Editing a minibinder against a TorD family chaperone

The target is a bacterial molecular chaperone of the TorD family.

Target sequence: MTLSLQSGTKKGIALAQLGQMLDYPGILANSSADFAECIHRLVVSVSAAYPPTSCGAAKHLAKFDAACKKLPIGEMEELYTRTFDLAALCSLYVTGYIFGDENFDRGTVMAKLSDRFRELGYDTAGELPDHLSVLLRFASWLDEEALNELVVLCLLEPVGEMTKQLNKDDNPYFYLLSAIQAVLKVDHPGV

Starting binder sequence: MKRKVKVKLKRKKEEDGYKYFLLVNDDGEERYEEVSKNEFYIYVFNALFPSKNDVPEYEFELEDI

Co-folded model of the target and the binder:
Amino acid sequence: MTLSLQSGTKKGIALAQLGQMLDYPGILANSSADFAECIHRLVVSVSAAYPPTSCGAAKHLAKFDAACKKLPIGEMEELYTRTFDLAALCSLYVTGYIFGDENFDRGTVMAKLSDRFRELGYDTAGELPDHLSVLLRFASWLDEEALNELVVLCLLEPVGEMTKQLNKDDNPYFYLLSAIQAVLKVDHPGV
Amino acid sequence: MKRKVKVKLKRKKEEDGYKYFLLVNDDGEERYEEVSKNEFYIYVFNALFPSKNDVPEYEFELEDI
């Protein structure tokens, strides 16, 4: 893999914005209106990079938007916490799916990721380096070949497991994860 | 030229998962060495996120793409 200055490809930008949408709602927005605007900007960016005629991501995001509009921002914050924090319904930490939770090799990889992001000056916003949001935001730092390798080797299977763990009709975050999965799959249909 | 070992990382899809390989090139002779999933992914992360002080001798080859 070769890291280079990224010009911000449409696909890299869209993946980074999908990653940002996995941040805690109180960080993303001060009100339900601001949160809805974040989703709107995401739909525009994703649709530009992944046309709805070839990717289902925009349809999933429309369901995410519709479900989130029913909830005050404080309820979105509580939902996020129940979904992803503490006794989470779904882990967003990619290396846990690859190595397992209590694994010495996972710890070694986590330390290396931390060191590398620090060397690059990449801001993980205080989050662990294998968080899906962190890795998706890093997509805009990668050239196309490195991005494809990250997606195929490291993201597709864990995101698939995340969607399975969260496959419930009434949790809006299922729709966000489904949009992410759709984007990751569109360039890798046989994986 | 001085001896170098190039390591290609290969993952082969099987019916119920994957087999994992390091494809080692030693003086022009390529051979597969089957490795564990954990060992494979240590090399993957080293190659995707190399330290500034490390000059990795890795190349990726993904058969299931």

Every structure and outcome here is computed, so the verdicts reflect predictions about the interface rather than measured affinities.

Is predicted binding lost when the starting binder takes p.Asn53Lys and p.Leu62Phe? No, it is gained. Loop residue Asn53 has no steady contact, whereas Lys53 forms a salt bridge with target Asp115, despite lying near the like-charged Arg118. On the fourth strand, Phe62 keeps leucine's contact with target Leu153 but gives up Glu149. The new charge pair may explain the gain, though the edits are not tested separately. Both carry forward into the parent, the best design so far, on which each trial builds.

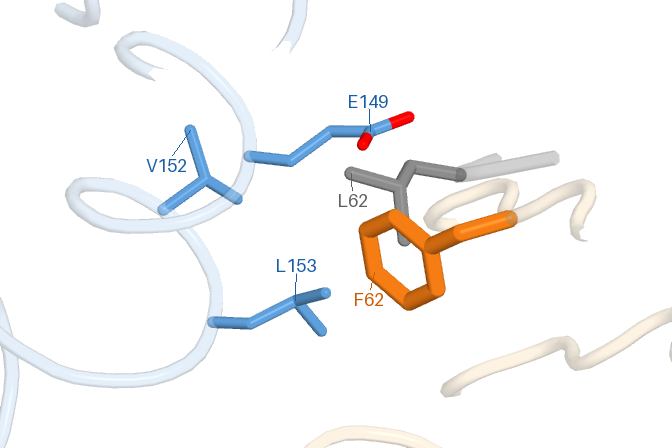
The p.Leu62Phe edit beside target Glu149, Val152 and Leu153, with the old side chain gray, the new one orange and target residues blue. Only one of the repeated predictions is pictured each time, with dashes for its possible hydrogen bonds; the discussion ignores those that don't recur across predictions.

Would p.Tyr41Leu, p.Pro50Phe and p.Asp54Val together be expected to mature affinity? No, predicted affinity erodes sharply, and the complex cannot be modelled with confidence. In the parent, Tyr41 on the binder's helix lies against target Ile98, Phe99 and Leu153, Pro50 meets target Arg116, and Asp54 pairs with target Lys112. Removing an aromatic ring, enlarging a loop residue and deleting a charge could each contribute.

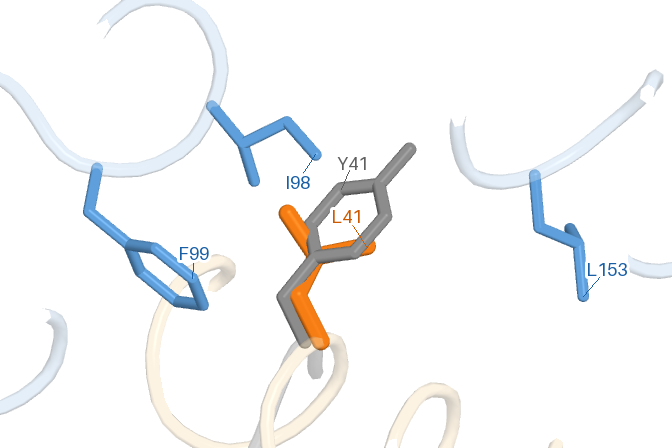
The p.Tyr41Leu edit with target Ile98, Phe99 and Leu153.

What is the verdict on p.Arg11Gln, p.Lys37Leu and p.Phe62Met: tighter, looser or the same predicted binding? Much looser, again without a reliable placement of the binder. The parent's Arg11, on the first strand, hydrogen-bonds to the backbone of target Val152, while helix residue Lys37 touches target Ile98 and Phe62 touches target Leu153. With no trustworthy new contacts to compare, the cause stays open.

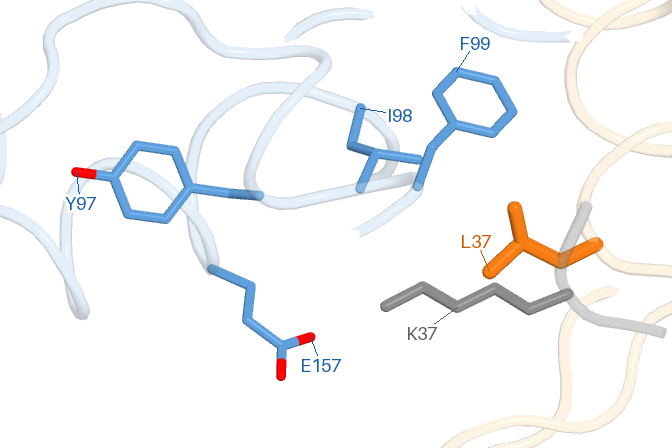
The p.Lys37Leu edit with target Tyr97, Ile98, Phe99 and Glu157.

Is the variant with p.Ser51Thr, p.Lys52Glu and p.Val55Asp predicted to improve on the parent? Yes, it is an improvement. Ser51 only grazes the target, but Thr51, with its extra methyl group, settles against target Lys112, Asp115, Arg116 and Glu119. Glu52 brings a like charge near target Glu119 yet keeps the hydrogen bond to it, which comes from the backbone. Position 55 has no steady contact before or after. The closer fit of threonine is a plausible but unisolated cause, and all three edits join the parent.

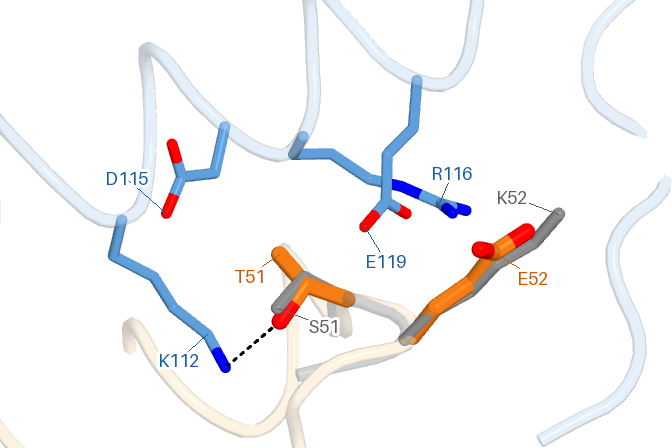
The p.Ser51Thr and p.Lys52Glu edits with target Lys112, Asp115, Arg116 and Glu119.

Does modelled binding suffer with p.Pro50Trp, p.Thr51Arg and p.Glu52Asn? Yes, it declines steeply. Trp50 loses proline's backbone hydrogen bond to target Arg116, and Asn52 lets go of target Glu119. Arg51 leaves threonine's site to form salt bridges with target Glu145 and Glu149, while the binder's Lys53 loses its bridge to Asp115. The new charge pairs apparently cannot compensate for unseating the loop.

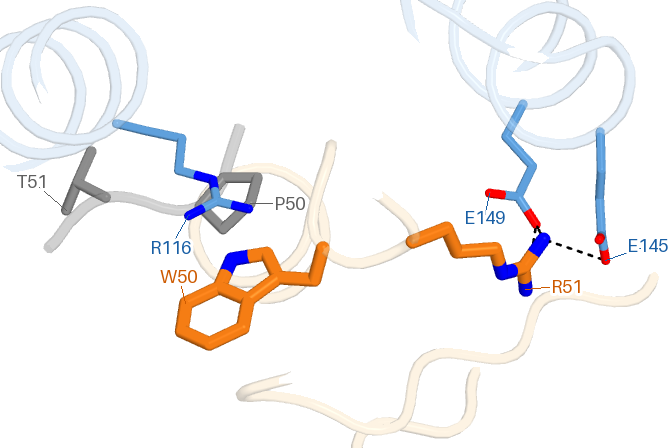
The p.Thr51Arg and p.Pro50Trp edits with target Arg116, Glu145 and Glu149, the old binder laid onto the new pose.

Would p.Asn46Leu, p.Ala47Arg and p.Thr51Val count as affinity-maturing in the prediction? No, they erode affinity. On the helix, Leu46 only brushes target Lys112, which asparagine rests against. Ala47 hardly reaches the target, whereas Arg47 bridges to its Glu145 and Glu149. Val51 keeps most of threonine's contacts but loses target Lys112. Two polar side chains become nonpolar beside a charged surface, which may outweigh the added salt bridges.

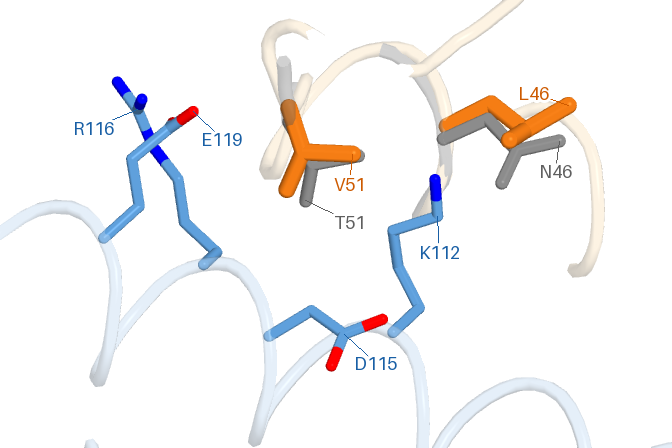
The p.Thr51Val and p.Asn46Leu edits with target Lys112, Asp115, Arg116 and Glu119.

With p.Tyr41Trp and p.Phe45Gln, is binding predicted to be tighter, looser or the same? Far looser. The parent's Phe45, in the middle of the helix, nestles among target Thr95, Ile98, Phe99, Val109, Leu113 and Cys154. Gln45 manages only a contact with Leu113 and a hydrogen bond to the Val109 backbone. Trp41 keeps tyrosine's packing partners and adds target Cys154, but loses the hydrogen bond to the Leu153 backbone. A polar amide in a largely hydrophobic pocket is the likelier problem, although the pair is tested together.

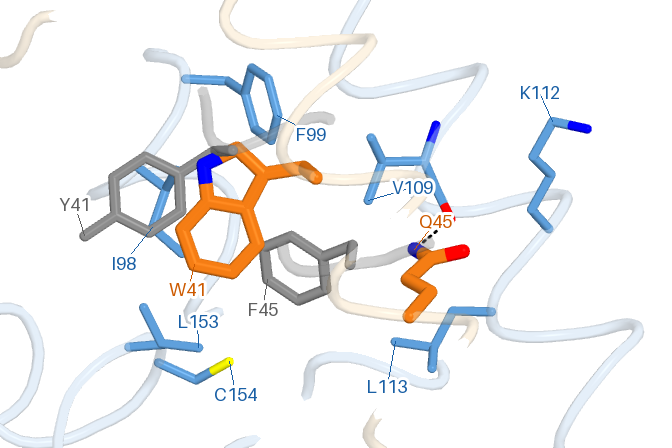
The p.Phe45Gln and p.Tyr41Trp edits with target Ile98, Phe99, Val109, Lys112, Leu113, Leu153 and Cys154.

Is p.Phe40Leu predicted to do better than the parent? No, it is a large step backward, and no dependable binding arrangement emerges. Helix residue Phe40 touches only target Leu153, which does not explain so severe a result from a single edit. The ring might also brace the binder's helix against its own strands.

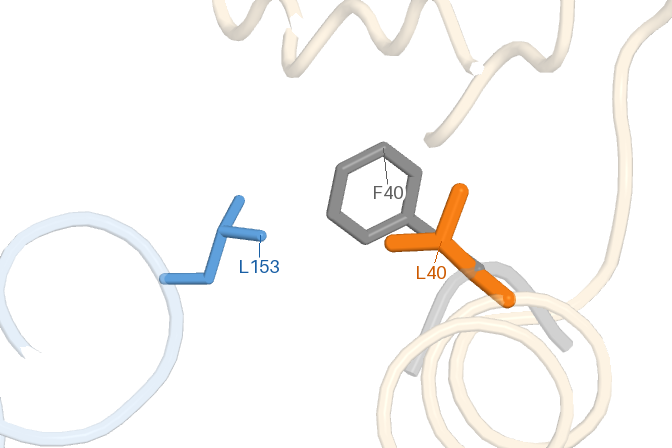
The p.Phe40Leu edit with target Leu153.

Is computed binding lost with p.Leu48Met? Yes, it declines. Leu48, near the end of the helix, sits against target Glu149 and Leu150. Methionine keeps both and also reaches target Met1, Leu153 and Cys154. However, the binder's Tyr41, Phe49 and Thr51 lose packing against target Leu153, Leu150 and Glu119, respectively. The longer, more flexible side chain may gain its contacts at its neighbors' expense.

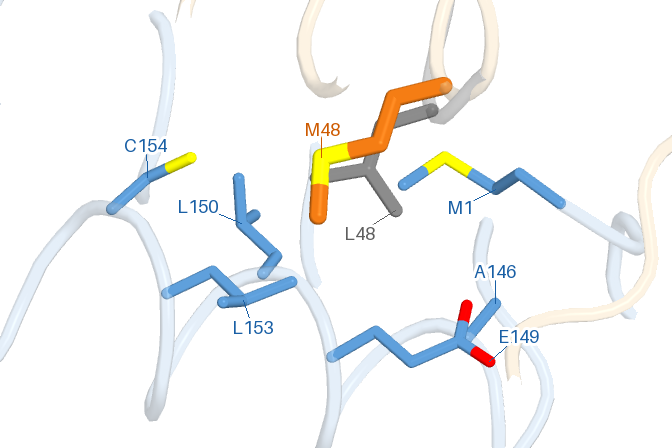
The p.Leu48Met edit with target Met1, Ala146, Glu149, Leu150, Leu153 and Cys154.

Would p.Lys37Met, p.Val44Ile and p.Phe62Arg be expected to mature affinity? No, predicted affinity drops heavily. Met37 only skims target Ile98 and Phe99, where lysine lies against Ile98. On the helix, Ile44 keeps valine's contact with target Leu153, but Arg62 abandons that leucine and just grazes target Asn148. The binder's Phe45 also loses target Phe99. A charged group seems a poor partner for Leu153, though the other edits may share the blame.

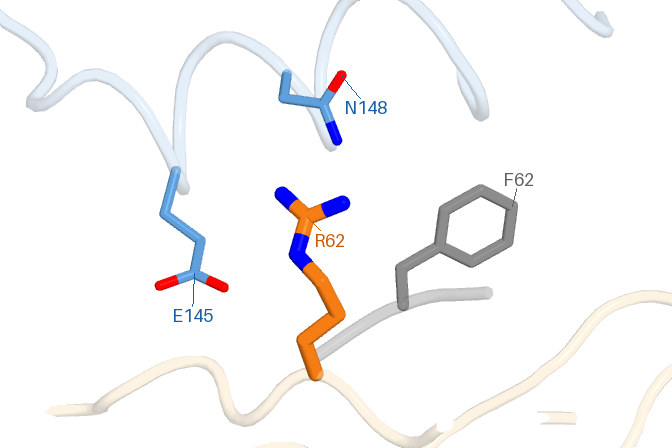
The p.Phe62Arg edit with target Glu145 and Asn148, the old binder laid onto the new pose.

What is the predicted verdict on p.Leu48Ala, p.Lys53Arg and p.Phe62Tyr: tighter, looser or the same? Looser. Ala48 no longer reaches target Glu149 and Leu150, and Arg53 fails to keep lysine's salt bridge with target Asp115. Tyr62 adds target Glu149 and Val152 to its Leu153 contact, but the binder's Arg11, Tyr18 and Tyr41 all lose hydrogen bonds to the target. These losses appear to exceed what the tyrosine adds.

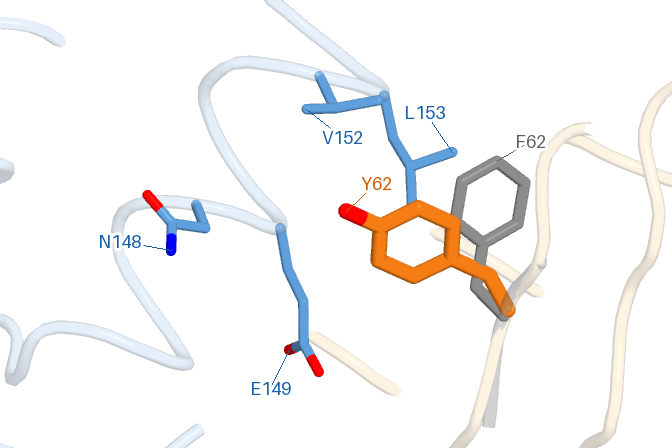
The p.Phe62Tyr edit with target Asn148, Glu149, Val152 and Leu153.

Is the variant with p.Phe45Leu and p.Leu48Ala a predicted improvement on the parent? No, it is a long step backward. Leu45 touches only target Val109 and Lys112, leaving most of phenylalanine's pocket, and Ala48 retains only a glancing contact with target Glu149. The binder shifts on the target, and its Phe49 loses target Phe117. Shrinking both side chains probably leaves too little bulk to hold the helix in place.

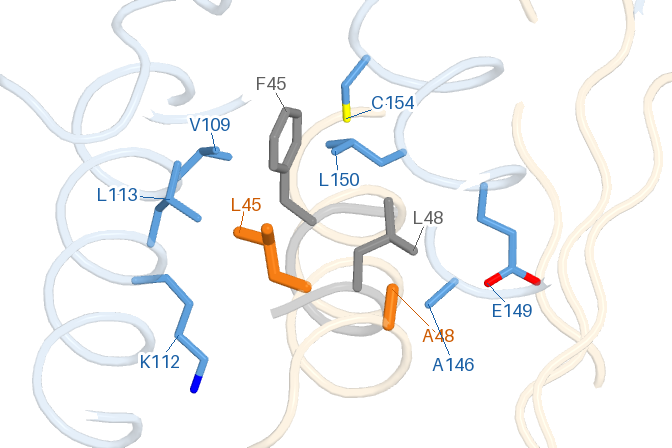
The p.Phe45Leu and p.Leu48Ala edits with target Val109, Lys112, Leu113, Ala146, Glu149, Leu150 and Cys154.

Is predicted binding lost with p.Pro50Ala? No, it is gained. Alanine gives up proline's packing against target Met1 and Arg116 but keeps the backbone hydrogen bond to Arg116. The binder's Ile42 gains target Phe99, Phe49 gains target Lys112, and the Lys53 backbone bonds to target Glu119, although Tyr41 loses target Leu153. Removing the rigid ring may let the start of the loop settle more comfortably. The edit joins the parent.

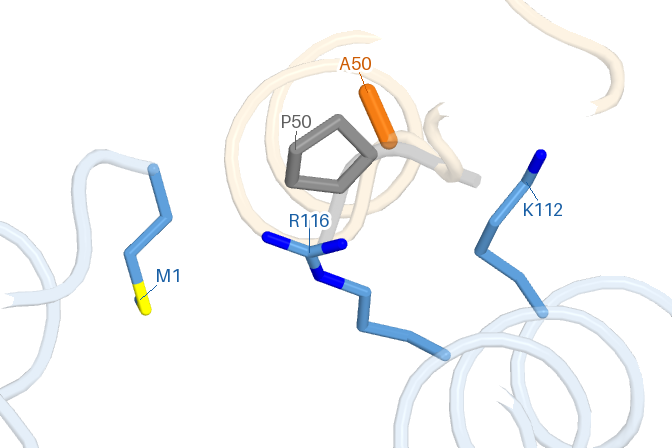
The p.Pro50Ala edit with target Met1, Lys112 and Arg116.

Would p.Phe45Lys, p.Ala47Glu and p.Glu52Met be considered affinity-maturing in the model? No, affinity erodes greatly, and no credible complex is predicted. In the parent, Ala47 scarcely meets the target and Glu52 holds target Glu119 through its backbone, while Phe45 fills the hydrophobic pocket. Putting a charge in that pocket is the main suspect, consistent with the other losses when Phe45 is replaced, though none isolates it.

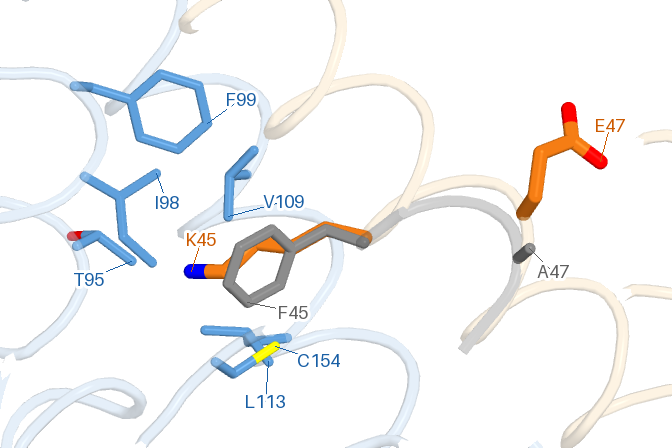
The p.Phe45Lys and p.Ala47Glu edits with target Thr95, Ile98, Phe99, Val109, Leu113 and Cys154, the variant laid onto the earlier design's pose.

Does p.Tyr41Val give tighter, looser or the same predicted binding? Looser. Valine still touches target Ile98 and Phe99, as tyrosine does. However, the binder's Phe45 loses Phe99, and Lys37 trades Ile98 for a salt bridge with target Glu157. The tyrosine may help organize the packing around it in a way that a short, branched side chain cannot.

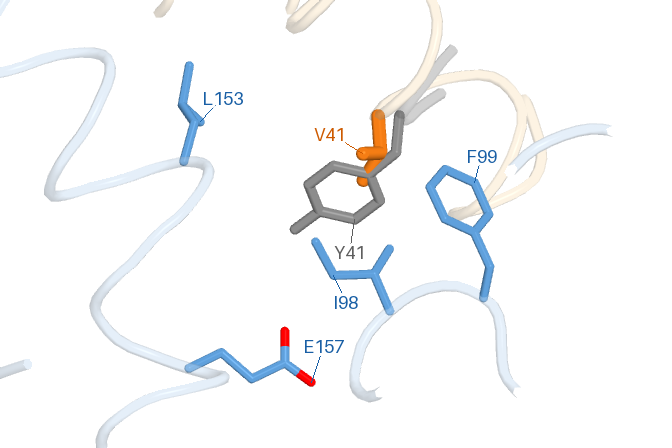
The p.Tyr41Val edit with target Ile98, Phe99, Leu153 and Glu157.

Are p.Ala50Asp and p.Thr51Val predicted to improve on the parent? No, they are a step backward. Asp50 forms a salt bridge with target Lys112 but loses the backbone bond to Arg116. Val51 only brushes target Arg116, where threonine also meets Asp115 and Glu119. The binder's Glu52 and Lys53 both lose their backbone bonds to Glu119. Once more, a new charge pair seems not to make up for a poorly seated loop.

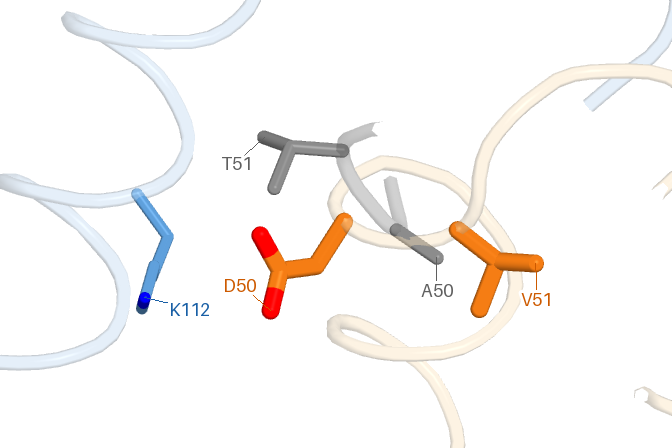
The p.Thr51Val and p.Ala50Asp edits with target Lys112, the old binder laid onto the new pose.

The best design overall carries p.Pro50Ala, p.Ser51Thr, p.Lys52Glu, p.Asn53Lys, p.Val55Asp and p.Leu62Phe. It is predicted to bind far better than the start, with a confidently modelled interface.

Final binder sequence: MKRKVKVKLKRKKEEDGYKYFLLVNDDGEERYEEVSKNEFYIYVFNALFATEKDDPEYEFEFEDI

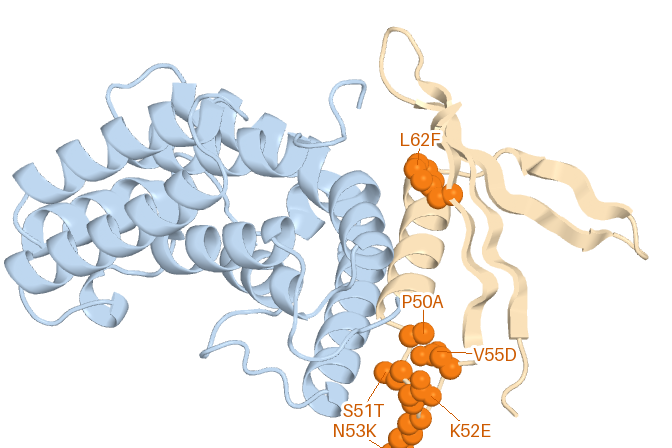
The whole final complex, with the target pale blue, the binder pale orange and the side chains that differ from the start as orange spheres.

The predictions favor a binder that keeps the hydrophobic face of its helix. Phe45 fills the pocket around target Ile98, Phe99, Val109 and Leu113, and Phe49, never edited, lies against target Leu113, Phe117, Phe138 and Leu150. Single edits support phenylalanine over leucine at binder position 40, tyrosine over valine at 41 and leucine over methionine at 48. The binder's Phe40, Val44, Phe60 and Phe62 provide nonpolar cover for target Leu153.

In the loop, the predictions favor a small alanine at 50, probably threonine at 51, and backbone hydrogen bonds to target Arg116 and Glu119. In the final model, Lys53 contributes through its backbone and Asp55 pairs with target Lys112. The changes to avoid, mostly judged in combinations, are smaller or polar residues at 45, alanine at 48, bulky residues at 50, and salt bridges won at the cost of existing packing or backbone bonds.